# Substitution notes on a minibinder for a Nocardioides polyketide cyclase / dehydrase and lipid transport protein

The target is a polyketide cyclase / dehydrase and lipid transport protein from Nocardioides; the sequence shown may be one domain of it.

Target sequence: MRTDVAVTQERLIPTRPAAVWSVVADPAMQERLDGRVRLESSSGADGEVGSGYVLAIRVAPLVKMRLTYDVVEADPESRLVAHVTRKGVRYGEQHAELTSGPDGTLLRWTVVVSVGPVTARIAEQSVAQQLTPWLDAVAREAQAVGPA

Starting binder, the first reference: MSFFELAFEALRDTIEKMKKAKSSSTSPEVLKEAEDEFEFLMFFFIFFNPDFDPEDFPAAMEFFAEFEELIED

Backbone model:
């Protein structure tokens, strides 16, 4: 039996929503977030419903894990939802929500993982540990996009 | 007990679940569920985890090797 574990983190990024969107919605930008990640393929129009992409993640020397992302909700500069699968099995989903404010853009990132009861005992902490550097990289890249 | 000690215990439990499923000729779905659980633990919670201590890599690789033997016919 699988259980959904959801983890949410936020980052206030001192830039405009379009800059944050250009990072989170662009499959090619994912390679810049972690050196172990490579874009293997993409289909459809980036950041639109029905688009998708495959990331190959180097998890060990000579070992890659492939994750397939399918965009199921896309409201430009506001909200992006992707379902994540591996080998045809649903692994979970990720949500990016952007809210514009006077000090920049609040990025709210939620990862939902579908895991068994043994893994659920540690899943929240593990996902949170992985999200921290990932979201720091999103913030870095979004600020690097530039003002104009 | 540390986070990685708990994670290694979970890997062992998952390996034992796979062994039981294979020995009992249980449905392919139960075995596949255990395989997916192992991969999630190993790849996301251990190898991809930024707090993973490289000195534990050999121990983690022993679990991975055992897993690969179990999925091989």
């Amino acid at each position: 039996m699988r259980t959904d574990v959801a983890v949410t983190q936020e980052r206030l990024i001192p830039t405009r929503p379009a800059a944050v969107w250009s990072v989170v919605a662009d499959p090619a930008m994912q390679e810049r977030l972690d050196g172990r990640v490579r874009l293997e393929s993409s289909s459809g129009a980036d950041g639109e419903v029905g688009s998708g992409y495959v990331l190959a993640i180097r998890v060990a020397p000579l070992v890659k894990m492939r994750l397939t992302y399918d965009v199921v909700e896309a409201d430009p500069e506001s909200r992006l939802v992707a379902h994540v699968t591996r080998k045809g099995v649903r692994y979970g989903e990720q949500h990016a929500e952007l809210t514009s404010g006077p000090d920049g853009t609040l990025l709210r990132w939620t990862v939902v993982v579908s895991v068994g009861p043994v893994t659920a005992r540690i899943a929240e902490q593990s996902v949170a540990q992985q999200l921290t550097p990932w979201l720091d990289a999103v913030a870095r890249e979004a600020q690097a996009v530039g003002p104009a | 007990m540390s986070f990685f000690e708990l994670a290694f215990e979970a890997l062992r439990d998952t390996i034992e679940k796979m062994k039981k499923a294979k020995s009992s000729s249980t449905s392919p779905e139960v075995l596949k569920e255990a395989e997916d659980e192992f991969e999630f633990l190993m790849f996301f919670f251990i190898f991809f985890n930024p707090d993973f201590d490289p000195e534990d890599f050999p121990a983690a690789m022993e679990f991975f090797a055992e897993f690969e033997e179990l999925i091989e016919d």

Every structure and every change in binding described here is computed, from a model that scores predicted interfaces; nothing has been measured.

## 1. F48->L

The substitution F48->L is predicted to be neutral, so F48 stays in the reference. Position 48 lies on the binder's helix 2. In the reference, the F48 side chain rests against the target's R36 and I57, while its backbone hydrogen-bonds to R36. L48 still covers R36 and I57 and also reaches the target's V59, but the backbone hydrogen bond is no longer seen. One hydrophobic side chain replaces another, which probably explains why so little changes.

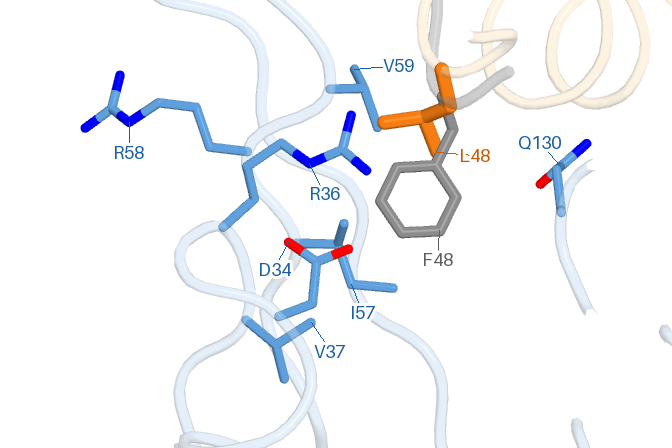
Close-up of F48->L, with the target's D34, R36, V37, I57, R58, V59 and Q130 drawn. Dashes in these pictures mark polar contacts in a single prediction; only those that persist from model to model count as bonds in the text.

## 2. F43->L

For F43->L, the predicted effect is strongly positive, and L43 enters the reference. This helix 2 residue begins as a phenylalanine lying over the target's V59, V63 and M65. The smaller leucine keeps only M65.

The neighbours rearrange. The binder's F40 gains the target's R86 but gives up V113 and V115; F45 gains V113 and loses I122; F47 picks up V63. Residue 43 itself touches less of the target, so its own contacts don't explain the gain. A plausible inference is that the smaller side chain gives the surrounding aromatics room to settle.

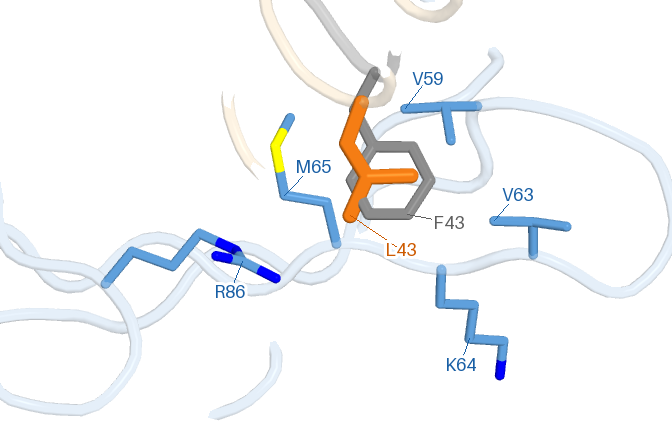
Close-up of F43->L, with the target's V59, V63, K64, M65 and R86 drawn.

## 3. I46->V

The I46->V mutant is predicted to be strongly deleterious, and I46 is kept. Also on helix 2, this residue has no lasting contact with the target as either isoleucine or valine.

The differences appear elsewhere. The binder's E39 and F40 no longer lie against the target's R86, and F44 loses L67, while F40 regains V115. Valine is slightly smaller than isoleucine, so it may support the binder's own packing less well, but the contacts alone don't account for so large a drop.

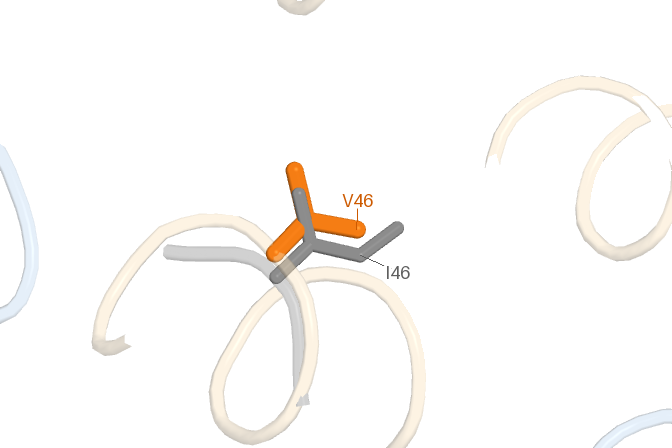
Close-up of I46->V, where no target residue is close enough to be drawn.

## 4. F3->E

With F3->E, the modelled interaction gets much weaker, and the reference keeps F3. On helix 1, F3 covers the target's I122, Q125 and S126. The model gives no reliable placement for E3, so its new contacts can't be described. The likely problem is chemical: a charged carboxylate is a poor substitute for an aromatic ring beside hydrophobic I122.

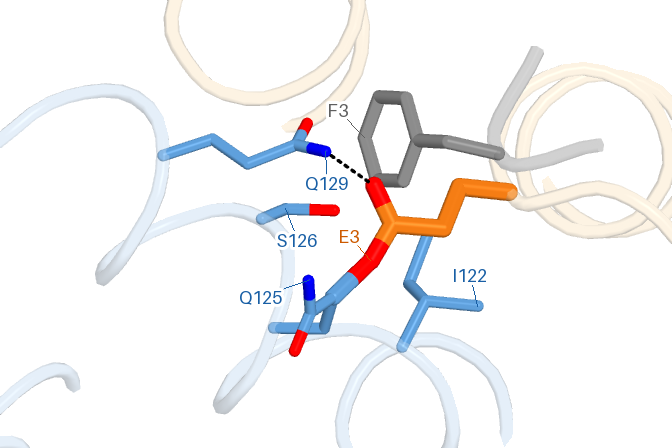
Close-up of F3->E, with the target's I122, Q125, S126 and Q129 drawn.

## 5. L6->F with A10->V

This mutant pairs L6->F with A10->V, both on helix 1. Together they are predicted to be beneficial, a plain gain, and both join the reference.

L6 only grazes the target's I122, whereas F6 lies firmly against R121 and I122. At position 10, alanine has slight contact with the target's V118 and R121; valine keeps these and adds a light touch on I122. Nearby, the binder's A7 now meets I122, E37 meets V115 and F48 meets V37, while F47 loses A60. More hydrophobic surface around I122 probably helps, but the pair was tried only together, so the credit can't be divided.

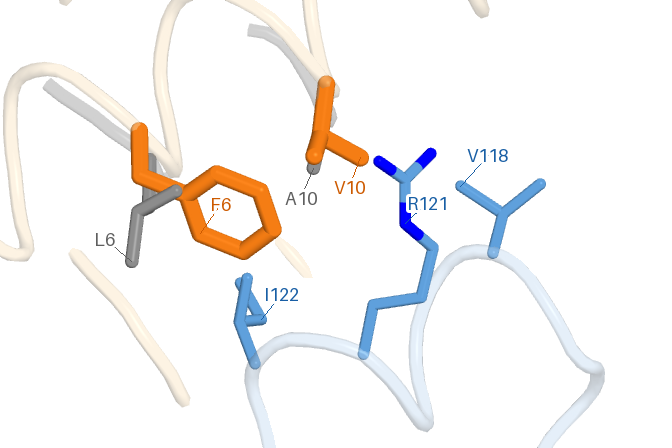
Close-up of L6->F and A10->V, with the target's V118, R121 and I122 drawn.

## 6. M42->F

M42->F is predicted to be strongly deleterious, and M42 remains. This helix 2 position has no lasting target contact before or after the change.

Two contacts even appear: the binder's V10 settles against the target's I122, and the backbone of D36 hydrogen-bonds to Y91. F48 loses V37. These shifts don't explain the size of the loss. Phenylalanine is bulkier and more rigid than methionine, so it may disturb the binder's own structure, though the contacts cannot show this.

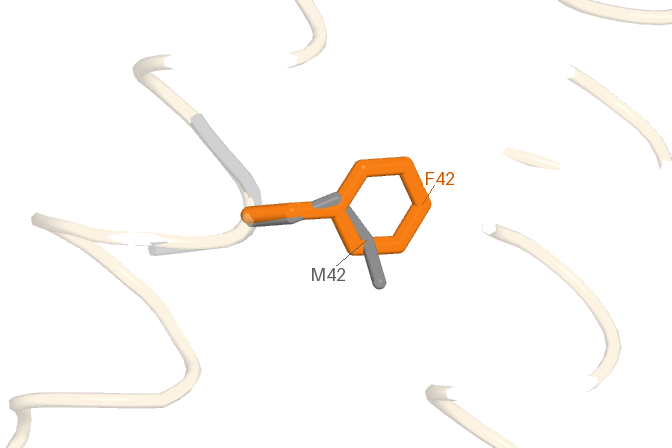
Close-up of M42->F, where no target residue is close enough to be drawn.

## 7. F40->L with F44->Y

The double mutant F40->L, F44->Y comes out neutral in the model, and neither substitution is adopted. Both sites are on helix 2.

F40 lies against the target's R86 and Y91; L40 keeps only Y91. F44 covers M65, L67 and Q130, while Y44 covers M65 and Y91, with the backbone hydrogen bond to Q130 intact. Elsewhere, the binder's V10 gains I122, E37 forms a salt bridge with the target's R2, and F48 exchanges V37 for Q130. Both new residues keep sizeable, largely hydrophobic side chains, which may be why the total barely moves. One could still be masking the other.

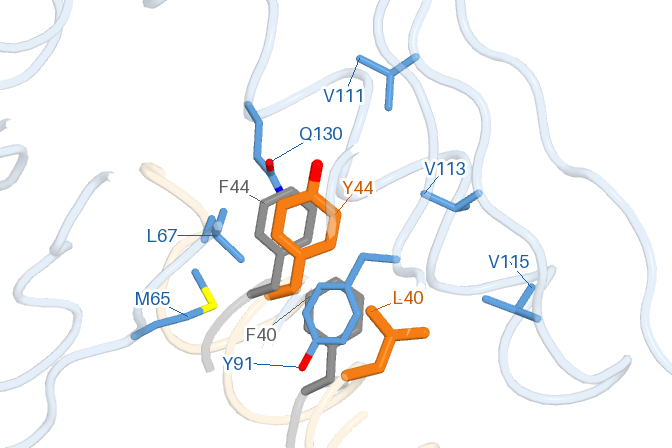
Close-up of F40->L and F44->Y, with the target's M65, L67, Y91, V111, V113, V115 and Q130 drawn.

## 8. F6->H with E37->M

Combining F6->H on helix 1 with E37->M on helix 2 has a strongly negative predicted effect, so F6 and E37 stay.

In the reference, F6 meets the target's R121 and I122. The E37 side chain hydrogen-bonds to T119 and to the backbone of G116, and also lies against V115. Neither new residue is placed reliably. Methionine cannot offer the charged, hydrogen-bonding group of glutamate, which probably contributes, but the share belonging to each substitution is unknown.

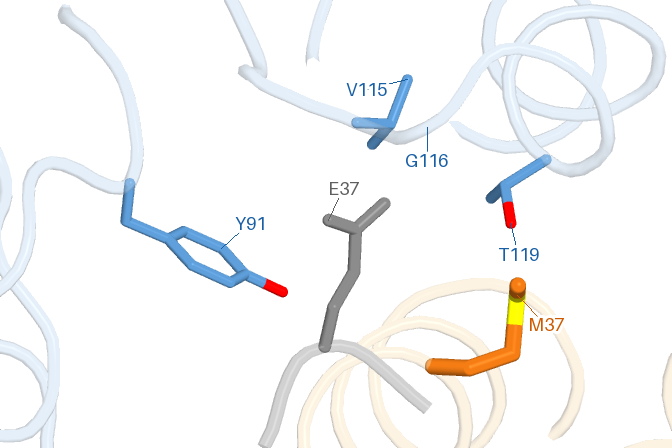
Close-up of E37->M, with the target's Y91, V115, G116 and T119 drawn.

## 9. E39->I with L43->F

The mutant carrying E39->I and L43->F, both on helix 2, is predicted to be strongly deleterious. The reference is unchanged.

E39 forms salt bridges with the target's R86 and K87. I39 still rests against R86 but has no charge to pair with either residue. F43 restores the starting design's phenylalanine and touches M65 and L67, where L43 touches M65 alone. The binder also shifts on the target: E37 loses V115 and its hydrogen bond to the G116 backbone, L41 loses I122, and F48 gains Q130. Losing a negative charge opposite two positive residues is a likely cost, though the two substitutions are not separated.

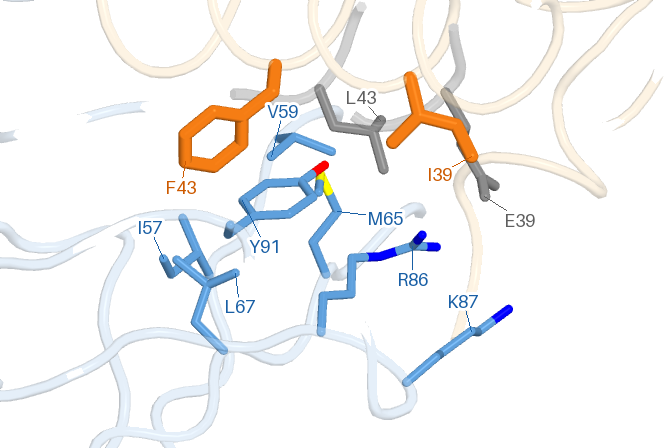
Close-up of E39->I and L43->F, with the target's I57, V59, M65, L67, R86, K87 and Y91 drawn.

## 10. F48->S

For F48->S, the modelled interaction becomes much weaker, and F48 is retained. In the current reference, this phenylalanine spans the target's R36, V37, I57, V59 and M65.

S48 keeps the backbone hydrogen bond to R36, but its side chain reaches only V59. The binder's E37 also loses V115, and F44 loses Q130. Serine is small and polar, so it probably leaves this largely hydrophobic patch poorly covered.

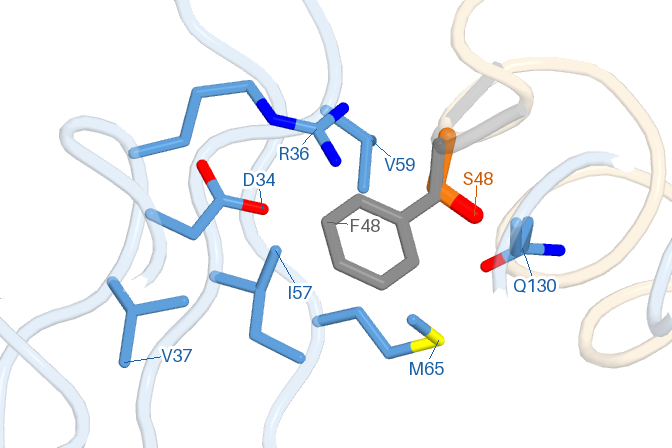
Close-up of F48->S, with the target's D34, R36, V37, I57, V59, M65 and Q130 drawn.

## 11. A7->Q

The A7->Q mutant is predicted to be strongly deleterious, leaving A7 in place. A7, on helix 1, sits against the target's I122. Q7 keeps that contact and adds a hydrogen bond to S126.

Yet the whole binder shifts. E37 now hydrogen-bonds to the backbone of T119 but loses V115; E39 and F40 no longer lie against R86; L43 gains Y91 and F48 gains Q130. The longer glutamine probably needs more room than alanine, and the new hydrogen bond does not make up for the displacement.

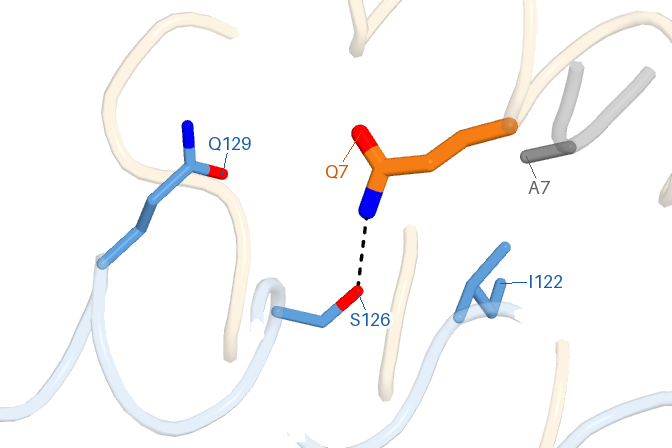
Close-up of A7->Q, with the target's I122, S126 and Q129 drawn.

## 12. I46->V, in the updated reference

Repeated in the current reference, I46->V is again predicted to be deleterious, this time by a plain rather than a large margin. I46 stays.

The isoleucine now brushes the target's I122, and valine loses even that. The binder's F57 gains A60 and P61, while F48 loses V37 and F64 loses V63. The shorter side chain may again give weaker support, but the contact changes are mixed and don't settle the matter.

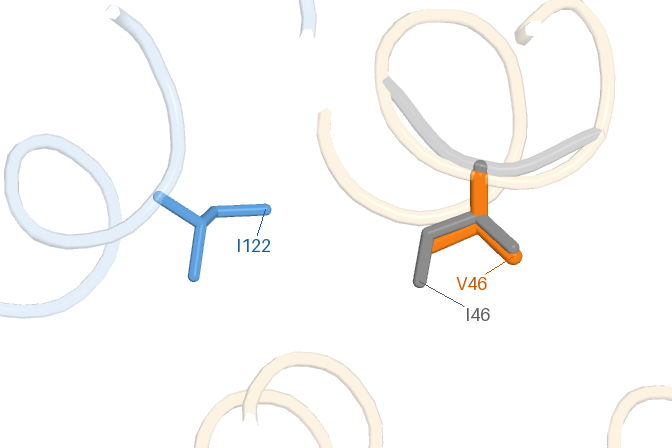
Close-up of I46->V, with the target's I122 drawn.

## 13. D13->E with I46->V

Adding D13->E to I46->V gives a mutant with a plainly negative predicted effect; neither substitution is kept.

D13, on helix 1, has no lasting target contact, whereas the longer E13 forms a salt bridge with the target's R121. V46 again loses the light touch on I122. F57 gains A60 and P61, A7 loses I122, and F48 loses V37. Since I46->V alone is also plainly deleterious, the added salt bridge brings no evident rescue. D13->E was not tried alone.

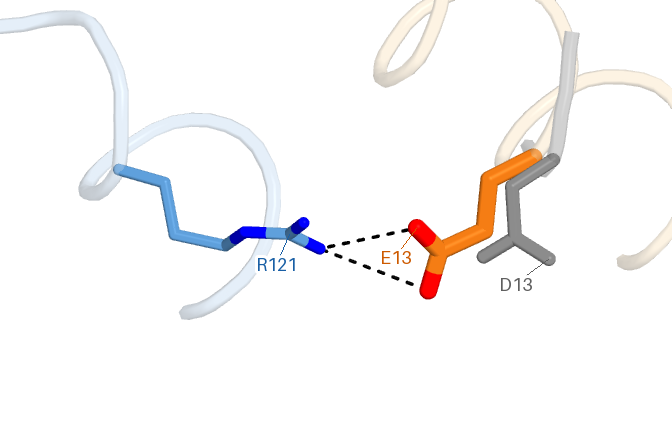
Close-up of D13->E, with the target's R121 drawn.

## 14. F6->W with F44->V

The combination of F6->W and F44->V is predicted to be strongly deleterious, and both phenylalanines remain.

F6 lies over the target's R121 and I122. F44 covers M65, L67 and Q130, and its backbone hydrogen-bonds to Q130. The model places neither new residue reliably. Tryptophan is larger than phenylalanine and valine is smaller, so either change could upset the fit; this mutant cannot say which matters more.

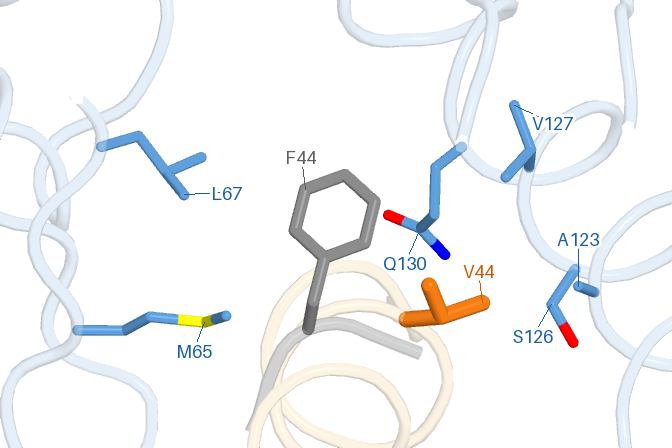
Close-up of F44->V, with the target's M65, L67, A123, S126, V127 and Q130 drawn.

## 15. F44->Q

F44->Q alone has a strongly negative predicted effect, and F44 stays in the reference. The aromatic ring that covers the target's M65 and L67 gives way to a polar amide, and the model offers no reliable placement for Q44. Glutamine probably suits this hydrophobic surface poorly. Here the loss belongs to position 44 alone.

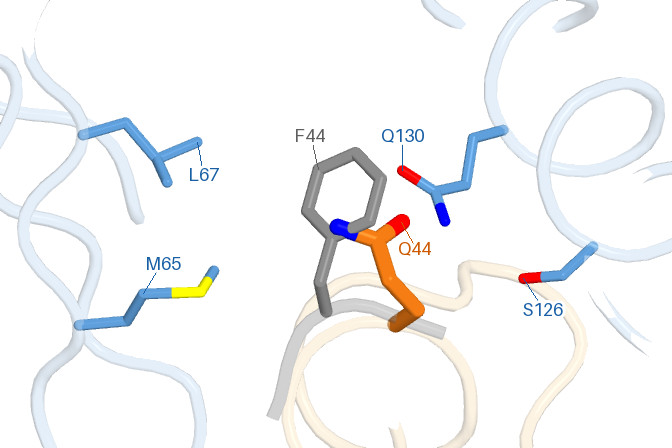
Close-up of F44->Q, with the mutant laid onto the reference pose and the target's M65, L67, S126 and Q130 drawn.

## 16. E37->Q

With E37->Q, the modelled interaction gets plainly weaker, so E37 remains. The glutamate's hydrogen bonds to T119 and the G116 backbone disappear, along with its contact with V115. Q37 lies against the target's Y91 instead.

The binder's V10 gains I122 and the D36 backbone hydrogen-bonds to Y91, but L41 loses I122 and F45 loses T119. Glutamine is similar in size but uncharged, which suggests that the negative charge matters here.

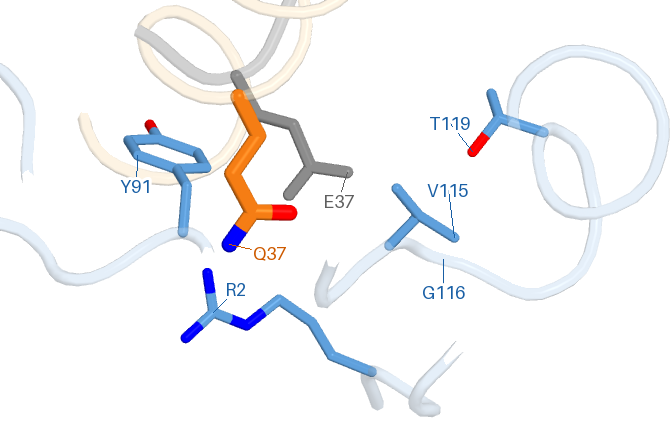
Close-up of E37->Q, with the target's R2, Y91, V115, G116 and T119 drawn.

## 17. L41->A with F48->S

The double mutant L41->A, F48->S is predicted to be deleterious by a plain margin, and the reference is unchanged.

L41, on helix 2, covers the target's T119 and I122; A41 only skims T119. S48 leaves the hydrophobic patch and its backbone bond to R36, touching S126 instead. The binder shifts: V10 gains I122, D13 forms a salt bridge with R121, and D36 meets V89, while A7 loses I122 and E37 loses V115 and the G116 backbone. Two smaller side chains probably bury less hydrophobic surface. The part played by L41->A is not isolated.

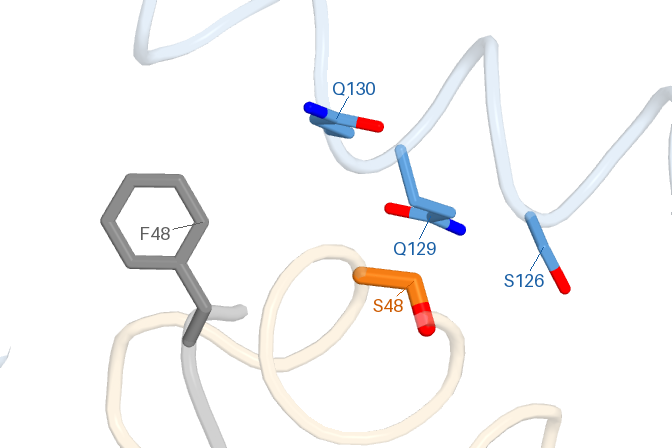
Close-up of F48->S, with the old binder laid onto the new pose and the target's S126, Q129 and Q130 drawn.

## 18. F45->L

F45->L is predicted to be strongly deleterious, and F45 is kept. On helix 2, this phenylalanine reaches the target's V113, V115, T119, A123, S126 and V127, and its backbone hydrogen-bonds to S126. L45 has no reliable modelled placement. Leucine is hydrophobic too, but it is smaller and lacks the aromatic ring, so it probably fills this broad site less completely.

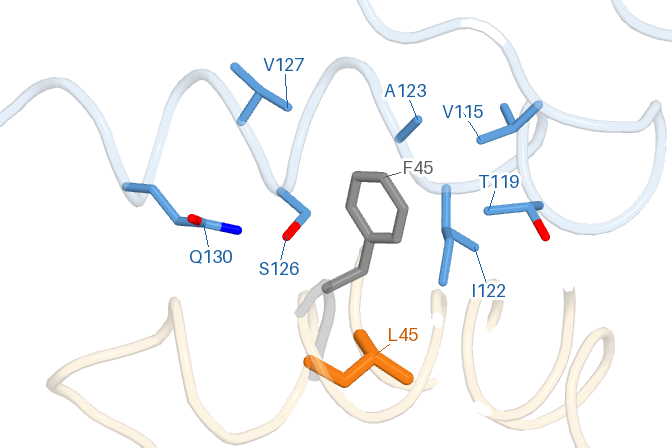
Close-up of F45->L, with the mutant laid onto the reference pose and the target's V115, T119, I122, A123, S126, V127 and Q130 drawn.

## Overall best

The best design carries F43->L, L6->F and A10->V, and is predicted to bind far better than the starting binder.

Final binder sequence: MSFFEFAFEVLRDTIEKMKKAKSSSTSPEVLKEAEDEFEFLMLFFIFFNPDFDPEDFPAAMEFFAEFEELIED

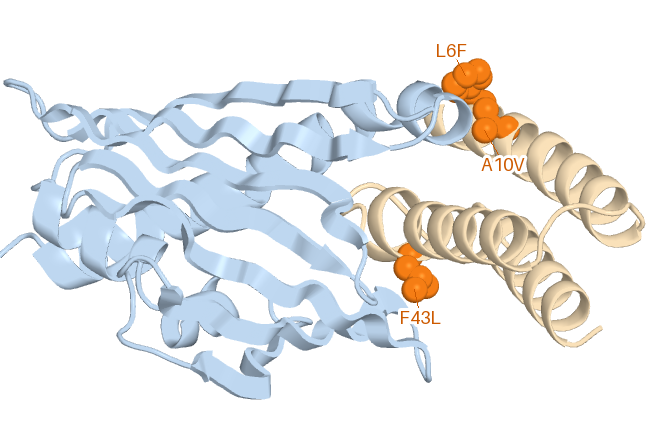
The whole final complex, with the target in pale blue, the binder in pale orange and the side chains that differ from the start as orange spheres.

## What this target wants from a binder

The predictions favor a helix 2 rich in large hydrophobic side chains. F45 should stay aromatic, since even leucine is strongly disfavored. F44 needs a hydrophobic side chain over the target's M65 and L67: glutamine fails there, while tyrosine is tolerated alongside F40->L. Position 48 accepted leucine in the starting design, but serine is disfavored. At position 43, leucine is preferred to phenylalanine.

On helix 1, F3 should not become glutamate, and A7 should stay small. F6 with V10 is favored near the target's I122; histidine or tryptophan at position 6 appeared only in losing pairs, so the blame there is uncertain.

Negative charge also has a place. E37 is favored over glutamine near T119 and G116, and E39 faces the target's R86 and K87, though its value was tested only in a pair.

Finally, residues with little or no target contact still matter: I46->V and M42->F are both disfavored. A new polar contact is no guarantee either, as A7->Q shows.